# Side-chain changes at the interface of a minibinder and hemin binding protein Hbp

The target was the hemin binding protein Hbp from Legionellaceae, or possibly one domain of it: MSLKTKLISFAAAMALTGSAFADESVCPKLSDIQAVGITMASQLAYNYYIGYAVNNYNTSSSWGFAIGPVEAESEEDTIDITNDILADLTSPGIPESGKDDDDLVCIYETGDPNLFAVAIKGYEEMSPMKFKRYIHK

The starting design was a minibinder of 70 residues: MSERQRRLERRLAEIERSSKNGYSIEEIREMLELLQELYDETDDSDPFEKAFLRTQMRRLRRELEELEAQ

Modelled complex:
């Protein structure tokens, strides 16, 4: 009884913890994304860039998270700019299904219609081509 | 966007999805061909799209040169 009860309680606690974080929101928590930050950047065209990171964000999958396009002087400048933007985000990710045959995409509102913050499930890197595909349809 | 453009973008997406951790030399060569075709199909009235495609081709060419030098 007590061993079964402890195992059930442990599994329920793990399931409750997992369920509370995973089942009601399929998107990475914004706070987990903010804790990792933006660590990389890539050029789109001219002086426009994306800042990005790749992480599990306490989920069962790898995610590529990116912010852009931003006007910047360099990749290092982009990382600084996009980290400032990331720190000011407040909205949770909203899942978008039905985009092509692609993986799950999560949209984080930025308050600027020309600025996108997205997480794409299942990628081990975030390229400018992947970013552009998901924000321009 | 033309049906040819859609087909080219679909093939690019397939290559990107099938790659685990970077692209092989063969994949980069195919991506460069597809990007060149997209560039040629892109109207001159869309200069940002042409600049985007040129920028991606430049990056991939550099990556290809690095891989071939190994």
């Amino acid at each position: 009884m007590s061993l079964k009860t402890k195992l059930i309680s442990f599994a329920a606690a793990m399931a409750l913890t997992g369920s509370a974080f995973a089942d009601e929101s399929v998107c990475p928590k914004l706070s987990d994304i903010q804790a990792v930050g933006i660590t990389m950047a890539s050029q789109l065209a001219y002086n426009y860039y994306i800042g990005y990171a790749v992480n599990n964000y306490n989920t069962s999958s790898s995610w590529g998270f990116a912010i852009g396009p931003v006007e910047a002087e360099s990749e290092e400048d982009t990382i600084d700019i996009t980290n400032d933007i990331l720190a000011d985000l407040t909205s949770p990710g909203i899942p978008e299904s039905g985009k092509d045959d692609d993986d799950l995409v999560c949209i984080y509102e930025t308050g600027d219609p020309n600025l996108f913050a997205v997480a794409i499930k299942g990628y081990e890197e975030m390229s400018p081509m992947k970013f552009k595909r998901y924000i321009h349809k | 966007m033309s049906e040819r453009q859609r087909r080219l973008e679909r093939r690019l997406a397939e290559i990107e999805r099938s790659s685990k951790n970077g692209y092989s030399i063969e994949e980069i060569r195919e991506m460069l061909e597809l990007l060149q075709e997209l560039y040629d199909e892109t109207d001159d009235s869309d200069p940002f799209e042409k600049a985007f495609l040129r920028t991606q081709m430049r990056r991939l060419r550099r990556e290809l040169e690095e891989l071939e030098a190994q």

The site comprised a target strand from Ser42 to Ala45, the adjoining Tyr46, and a largely helical stretch from Pro128 to Ile135 with its neighbouring loops. Helix 3 of the starting binder lay against the strand, where its Gln56 hydrogen-bonded to the backbone, while its Phe52 bridged target Leu44, Pro128, Met129 and Lys132. Binder helix 1 met target Met129.

All structures and binding effects described here are computed estimates that experiments would have to confirm. Each step modified the best design so far, called the parent. Residues belong to the binder unless identified as the target's.

## Position 48 and the end of the target strand

The first step changed Phe48 to Asp in helix 3, where the phenyl ring had rested on target Ala45 and Tyr46. The result was predicted to be a far looser binder than the parent. It could not be placed reliably on the target, probably because a short, charged side chain was a poor substitute for a ring on this largely nonpolar surface.

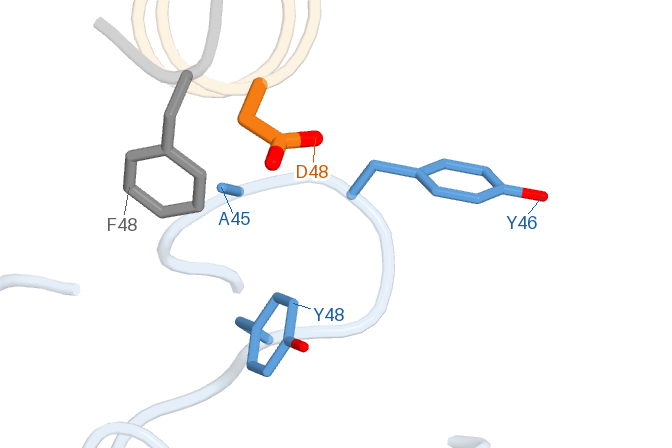
Phe48 to Asp, with the old side chain in gray, the new one in orange, and target Ala45, Tyr46 and Tyr48 in blue. Throughout, dashed lines are the polar contacts of just the one model drawn; a bond that most other predictions lack is treated as absent in the text.

Changing the same Phe48 to Trp yielded a binder expected to grip the target more firmly than the parent. The indole kept the contacts with target Ala45 and Tyr46 and also reached target Tyr48, suggesting that the larger ring covered more of the aromatic patch. Trp48 was carried forward.

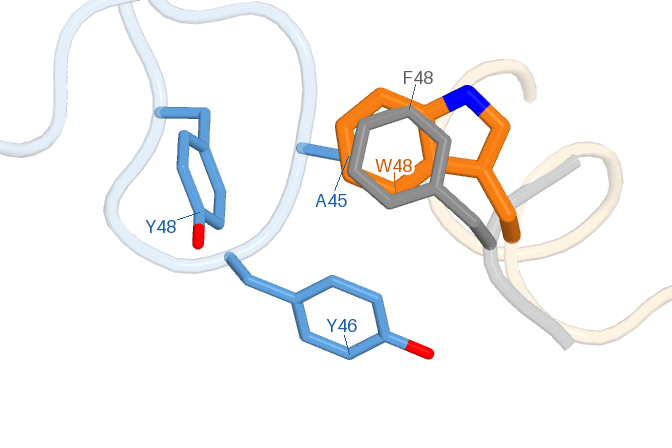
Phe48 to Trp, beside target Ala45, Tyr46 and Tyr48.

## The surfaces facing target Met129 and the strand

Ala13 in helix 1 only grazed target Asp100 and Arg133. In comparison to the parent, the binder carrying Ala13 to Leu showed essentially no change in predicted affinity. Leucine met target Met129, Lys130 and Arg133, but Glu16 and Leu35 left that methionine, and a salt bridge to target Arg133 passed from Glu16 to Glu9. Gains and losses apparently cancelled, and the parent was retained.

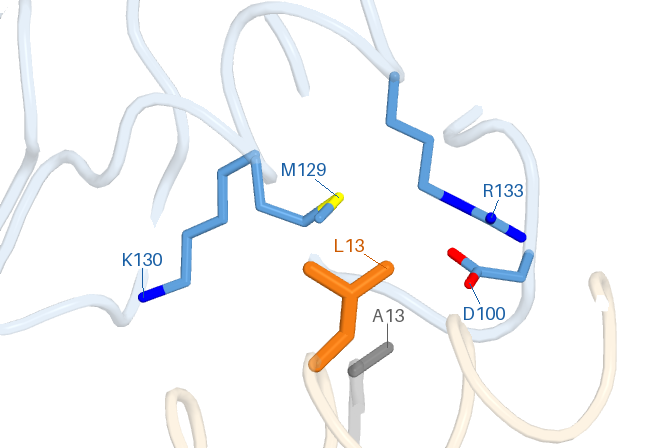
Ala13 to Leu, beside target Asp100, Met129, Lys130 and Arg133.

Ala51 to Val and Thr55 to Val were made together in helix 3, where the alanine contacted target Tyr46 and the threonine contacted target Gln43 and Leu44. Under these changes, modelled binding was far worse, and no dependable binding arrangement emerged. Added bulk at position 51 or loss of the threonine hydroxyl could have been responsible.

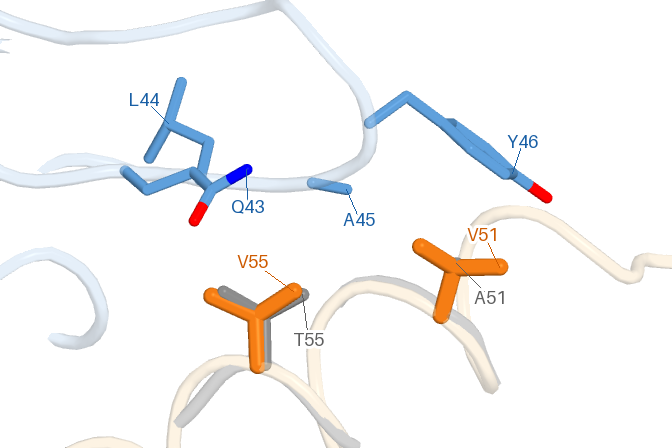
Ala51 to Val and Thr55 to Val, overlaid on the parent's pose beside target Gln43 through Tyr46.

The next step combined Leu12 to Val in helix 1 with Leu35 to Tyr in helix 2. Leu12 had no consistent target contact, whereas Leu35 touched target Met129. Predicted affinity afterwards stood far above that of the parent. The binder shifted, and Glu9, Val12, Ala13 and Tyr35 all lay against target Met129. Glu9 gained a salt bridge to target Lys132, while Glu16 lost its packing on target Met129 and its bridge to target Arg133. Fuller enclosure of the nonpolar methionine plausibly explained the gain, although neither change could be credited alone. Both were carried forward.

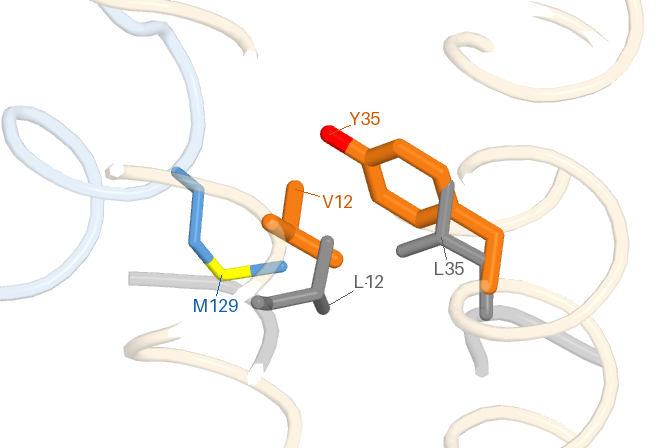
Leu12 to Val and Leu35 to Tyr, around target Met129.

## Helix 3 and its neighbours in helix 1

Glu49 in helix 3 lay along target Lys132 and formed a salt bridge with it. When Glu49 to Asp was evaluated, the result was a far looser binder than the parent in the prediction. The bridge survived, and Trp48 gained a hydrogen bond to target His136, but neither residue 48 nor 49 still packed against the lysine. Glutamate's length therefore seemed to supply something that charge alone did not.

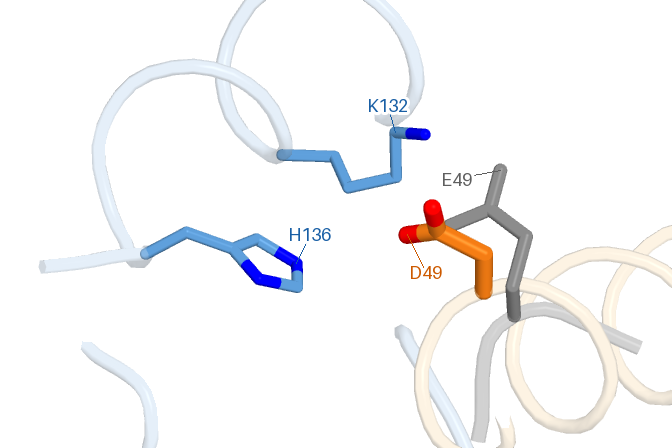
Glu49 to Asp, beside target Lys132 and His136.

Val12 to Ala and Ala51 to Leu altered residues touching target Met129 and Tyr46, respectively. The pair yielded a binder computed to grip far less firmly than the parent. Both contacts persisted and Leu51 reached target Ala45, but Arg17 lost its links to target Asp103, Glu124 and Glu125. The altered sizes may have displaced helix 1, at a cost that a new salt bridge from Arg10 to target Asp100 did not offset.

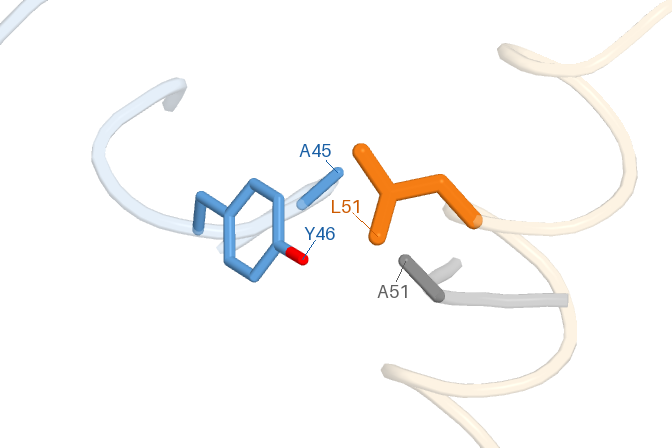
Ala51 to Leu, beside target Ala45 and Tyr46.

Arg59 in helix 3 made only glancing contact with target Ser42, Gln43 and Pro128. Relative to the parent, the binder carrying Arg59 to Leu showed a large loss of predicted affinity. Leucine remained peripheral, yet the distant Ala13, Glu16 and Arg17 lost interactions. The local contacts did not explain the size of the effect.

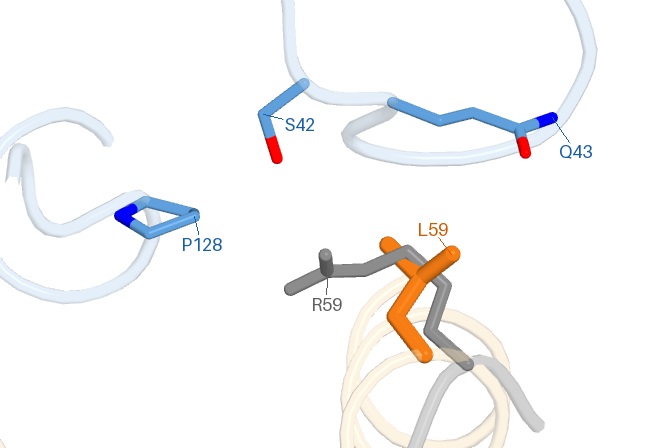
Arg59 to Leu, beside target Ser42, Gln43 and Pro128.

Trp48 to Phe was then paired with Glu49 to Asp. In this parent, Trp48 covered target Ala45, Tyr46 and Ile135, and both residues touched target Lys132. Under the pair, computed binding was far worse. Phe48 exchanged the lysine contact for target His136, and Asp49 kept only the salt bridge. Because Asp49 alone had caused a large loss, the smaller ring's contribution was unclear.

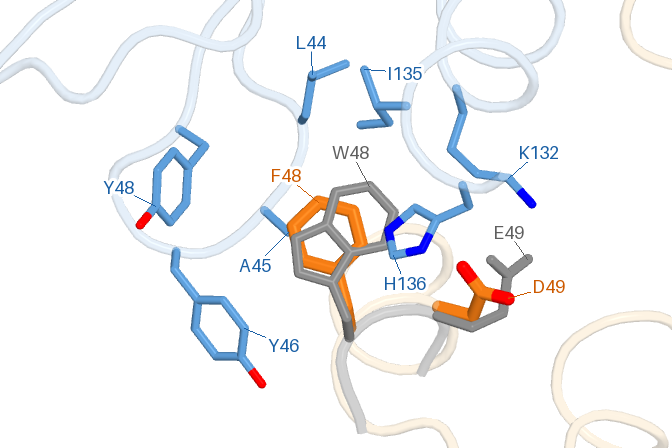
Trp48 to Phe and Glu49 to Asp, beside target Ala45, Tyr46, Lys132, Ile135 and His136.

Ala13 to Leu was repeated, now that the alanine sat against target Met129. Predicted affinity stood below that of the parent. Leucine added a contact with target Lys130, but Val12 left target Met129, and Glu16 and Arg17 lost hydrogen bonding to the target backbone. A previously neutral change apparently crowded the rearranged interface.

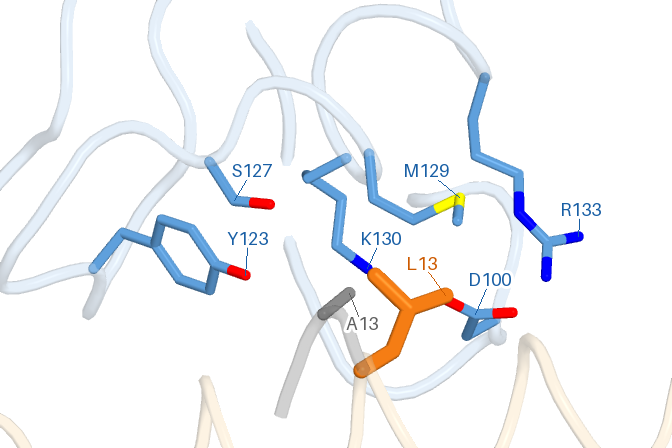
Ala13 to Leu, with target residues including Met129, Lys130 and Arg133.

## Positions around target Lys132

Val12 to Phe and Glu49 to Leu were evaluated together, replacing partners of target Met129 and Lys132, respectively. The variant was modelled as a far looser binder than the parent and had no reliable placement. Leucine could not form the salt bridge, and phenylalanine may have overfilled the space beside the methionine, but these effects were not separated.

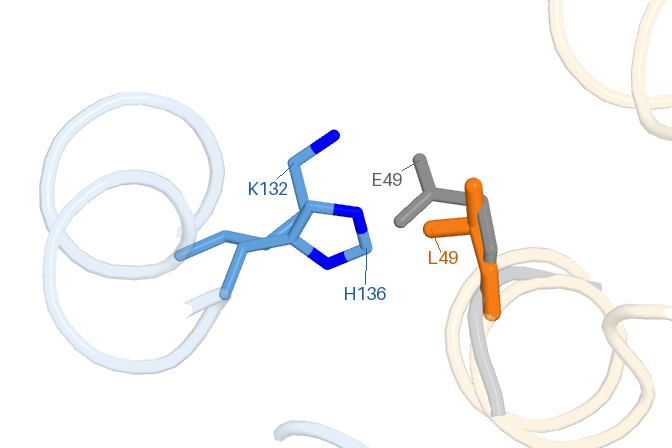
Glu49 to Leu, overlaid on the parent's pose beside target Lys132 and His136.

Glu9 in helix 1 touched target Met129 and paired with target Lys132, while Thr55 rested on target Gln43 and Leu44. Glu9 to Trp with Thr55 to Arg yielded a binder expected to hold the target far less firmly than the parent. Its position on the target was uncertain. Loss of the charge pair, or bulk at either position, could have disrupted the fit.

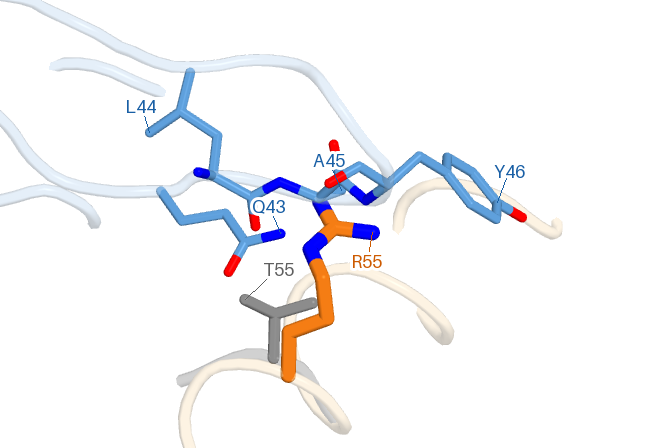
Thr55 to Arg, overlaid on the parent's pose beside target Gln43 through Tyr46.

Lys20 to His changed a loop residue that brushed target Glu124, and the accompanying Glu49 to Thr changed a partner of target Lys132. Compared with the parent, this binder showed a large loss of computed affinity. His20 hydrogen-bonded to target Glu125, and Thr49 both touched and hydrogen-bonded to the target lysine. However, the salt bridges from positions 9 and 49 were gone, suggesting that neutral contacts were an inadequate replacement, although His20 may also have contributed.

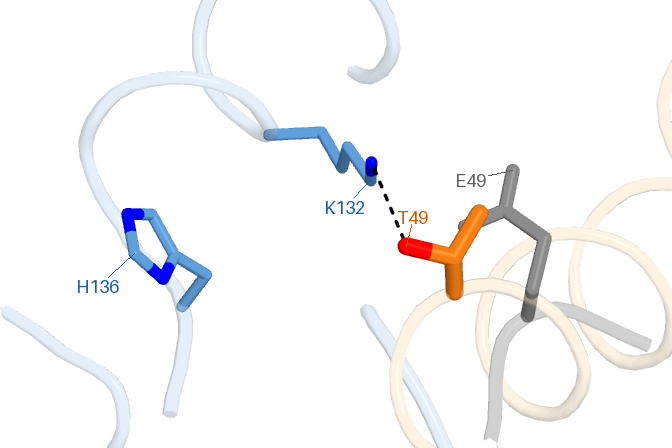
Glu49 to Thr, beside target Lys132 and His136.

## The middle of helix 3 and the end of helix 1

Leu53 in helix 3 scarcely reached target Met129. Under Leu53 to Ala, predicted binding was worse. Alanine made no lasting target contact, Ala13 left the methionine, and Arg17 lost its backbone bonds to target Glu124 and Glu125. Leu53 may have helped indirectly by supporting the binder's helices.

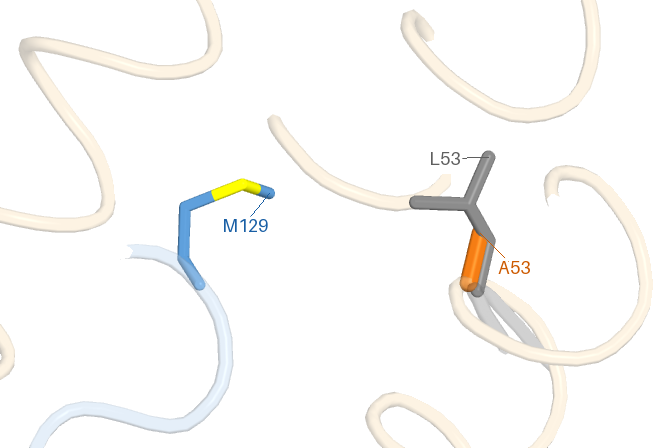
Leu53 to Ala, near target Met129.

Glu16 to Gly was combined with Leu53 to Tyr. Unlike the peripheral Leu53, Glu16 lay against target Ser127 and Pro128, hydrogen-bonding to that serine and to the backbone of target Met129. Modelled affinity stood far below that of the parent, with no well-defined complex. Glycine removed the bonding side chain and may have weakened helix 1, though crowding by Tyr53 was also possible.

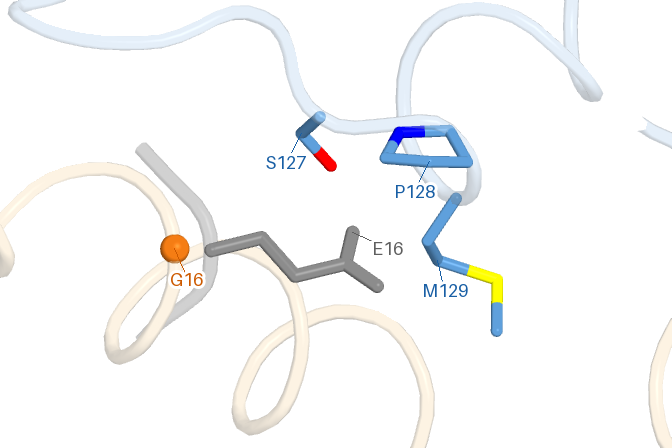
Glu16 to Gly, overlaid on the parent's pose beside target Ser127, Pro128 and Met129.

Thr55 to Tyr was evaluated at the contact with target Gln43 and Leu44, and the result was predicted to be a far looser binder than the parent. Tyrosine added a hydrogen bond to target Gln43 and reached target Ala45, but Arg17 lost its links to target Asp103, Glu124 and Glu125. The large ring probably gained local contacts at the expense of the overall fit.

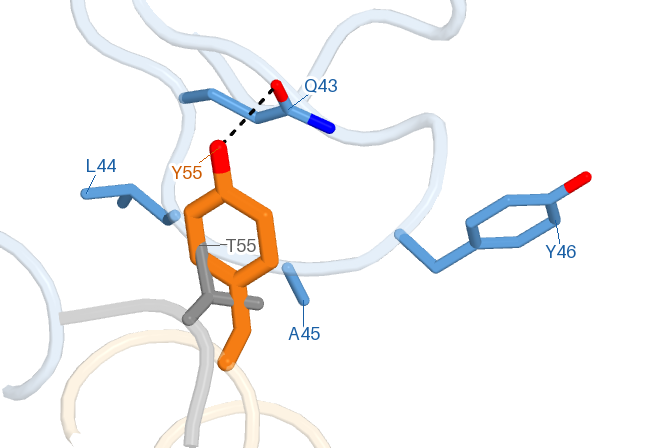
Thr55 to Tyr, beside target Gln43 through Tyr46.

Ala13 to Lys, at the contact with target Met129, yielded a binder computed to grip far less firmly than the parent. Lysine also touched target Lys130, while Glu16 and Arg17 lost their hydrogen bonds to the target backbone. Crowding was again likely, and a positive charge beside target Lys130 may explain why lysine fared worse than leucine.

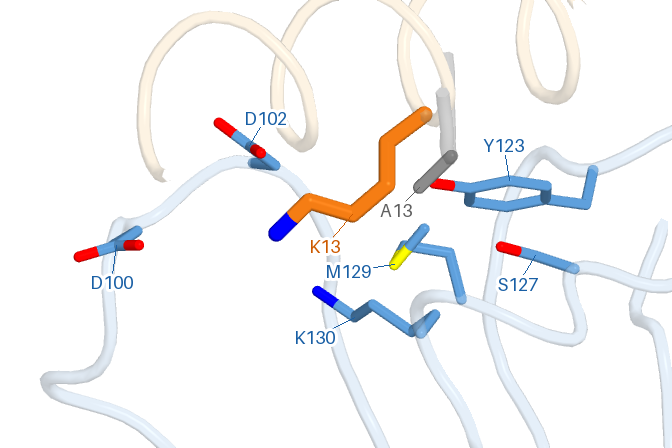
Ala13 to Lys, with target residues including Ser127, Met129 and Lys130.

Arg17 formed a salt bridge with target Asp103, leaned on target Tyr123, and made backbone hydrogen bonds with target Glu124 and Glu125. Its neighbour Ser18 only skimmed target Glu124. Against the parent, the binder carrying Arg17 to Asn and Ser18 to Asn showed a loss of predicted affinity. Asn17 still met target Tyr123 and bonded to the backbone of target Glu124, whereas Asn18 had no stable contact. Losing the salt bridge and backbone pairing was a plausible cause, though neither change was tested alone.

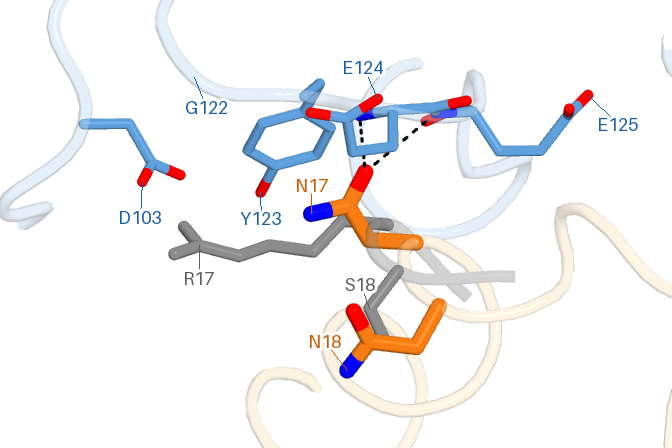
Arg17 to Asn and Ser18 to Asn, beside target Asp103, Tyr123, Glu124 and Glu125.

Ser19, in the loop after helix 1, lightly touched target Glu125. Under Ser19 to Asp, modelled binding was worse. Aspartate lay at the fringe of target Glu124 and Glu125, and Ala13 lost contact with target Met129. Repulsion between the acidic side chains was a likely reason.

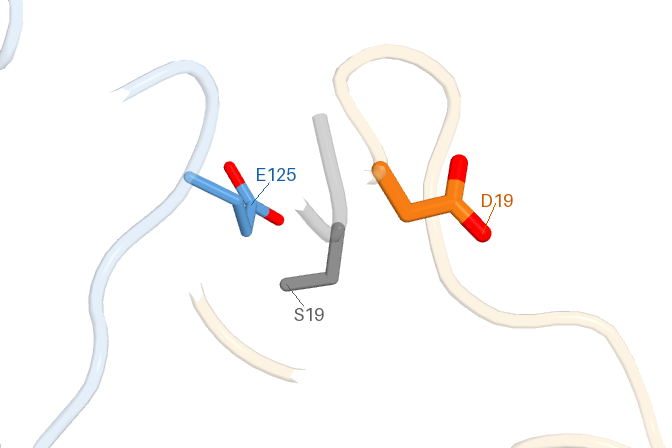
Ser19 to Asp, beside target Glu125.

## The complete interface

The best design carried Leu12 to Val, Leu35 to Tyr and Phe48 to Trp. It was predicted to bind far better than the starting design, and its interface was modelled with confidence.

Its sequence was: MSERQRRLERRVAEIERSSKNGYSIEEIREMLELYQELYDETDDSDPWEKAFLRTQMRRLRRELEELEAQ

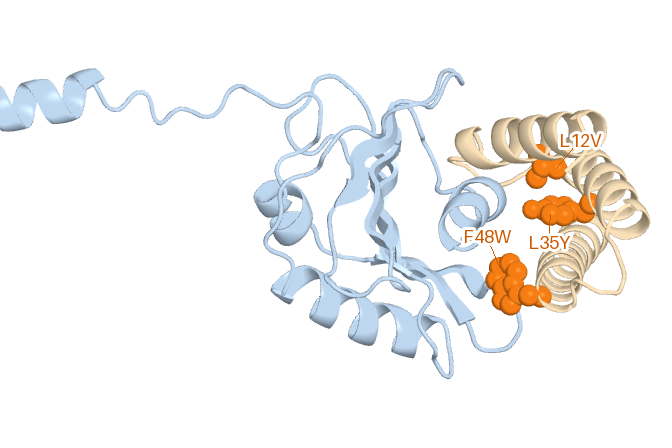
The final complex, with the target in pale blue, the binder in pale orange, and side chains differing from the start as orange spheres.

The predictions favored a close-fitting pocket around target Met129, formed by Glu9, Val12, Tyr35 and a small Ala13. They also favored a broad aromatic ring at position 48, over target Ala45 and Tyr46, and glutamate at position 49, which offered target Lys132 both charge and reach. Phe52 and Gln56 supplied central packing and hydrogen bonds to the strand, although neither was varied. Along helix 1, the preferred design kept acidic Glu9 for target Lys132, hydrogen-bonding Glu16 for target Ser127, and basic Arg17 for target Asp103.

The predictions argued against bulky residues at positions 13 and 55, shorter or neutral residues at 49, and an acid at 19. Larger residues at 51 also fared poorly, though only in paired changes. Leu53 and Arg59 were best retained despite their marginal contacts. Overall, the predictions favored side chains that let helix 3 sit on the target strand while helix 1 stayed engaged with target Met129 and the loop before it.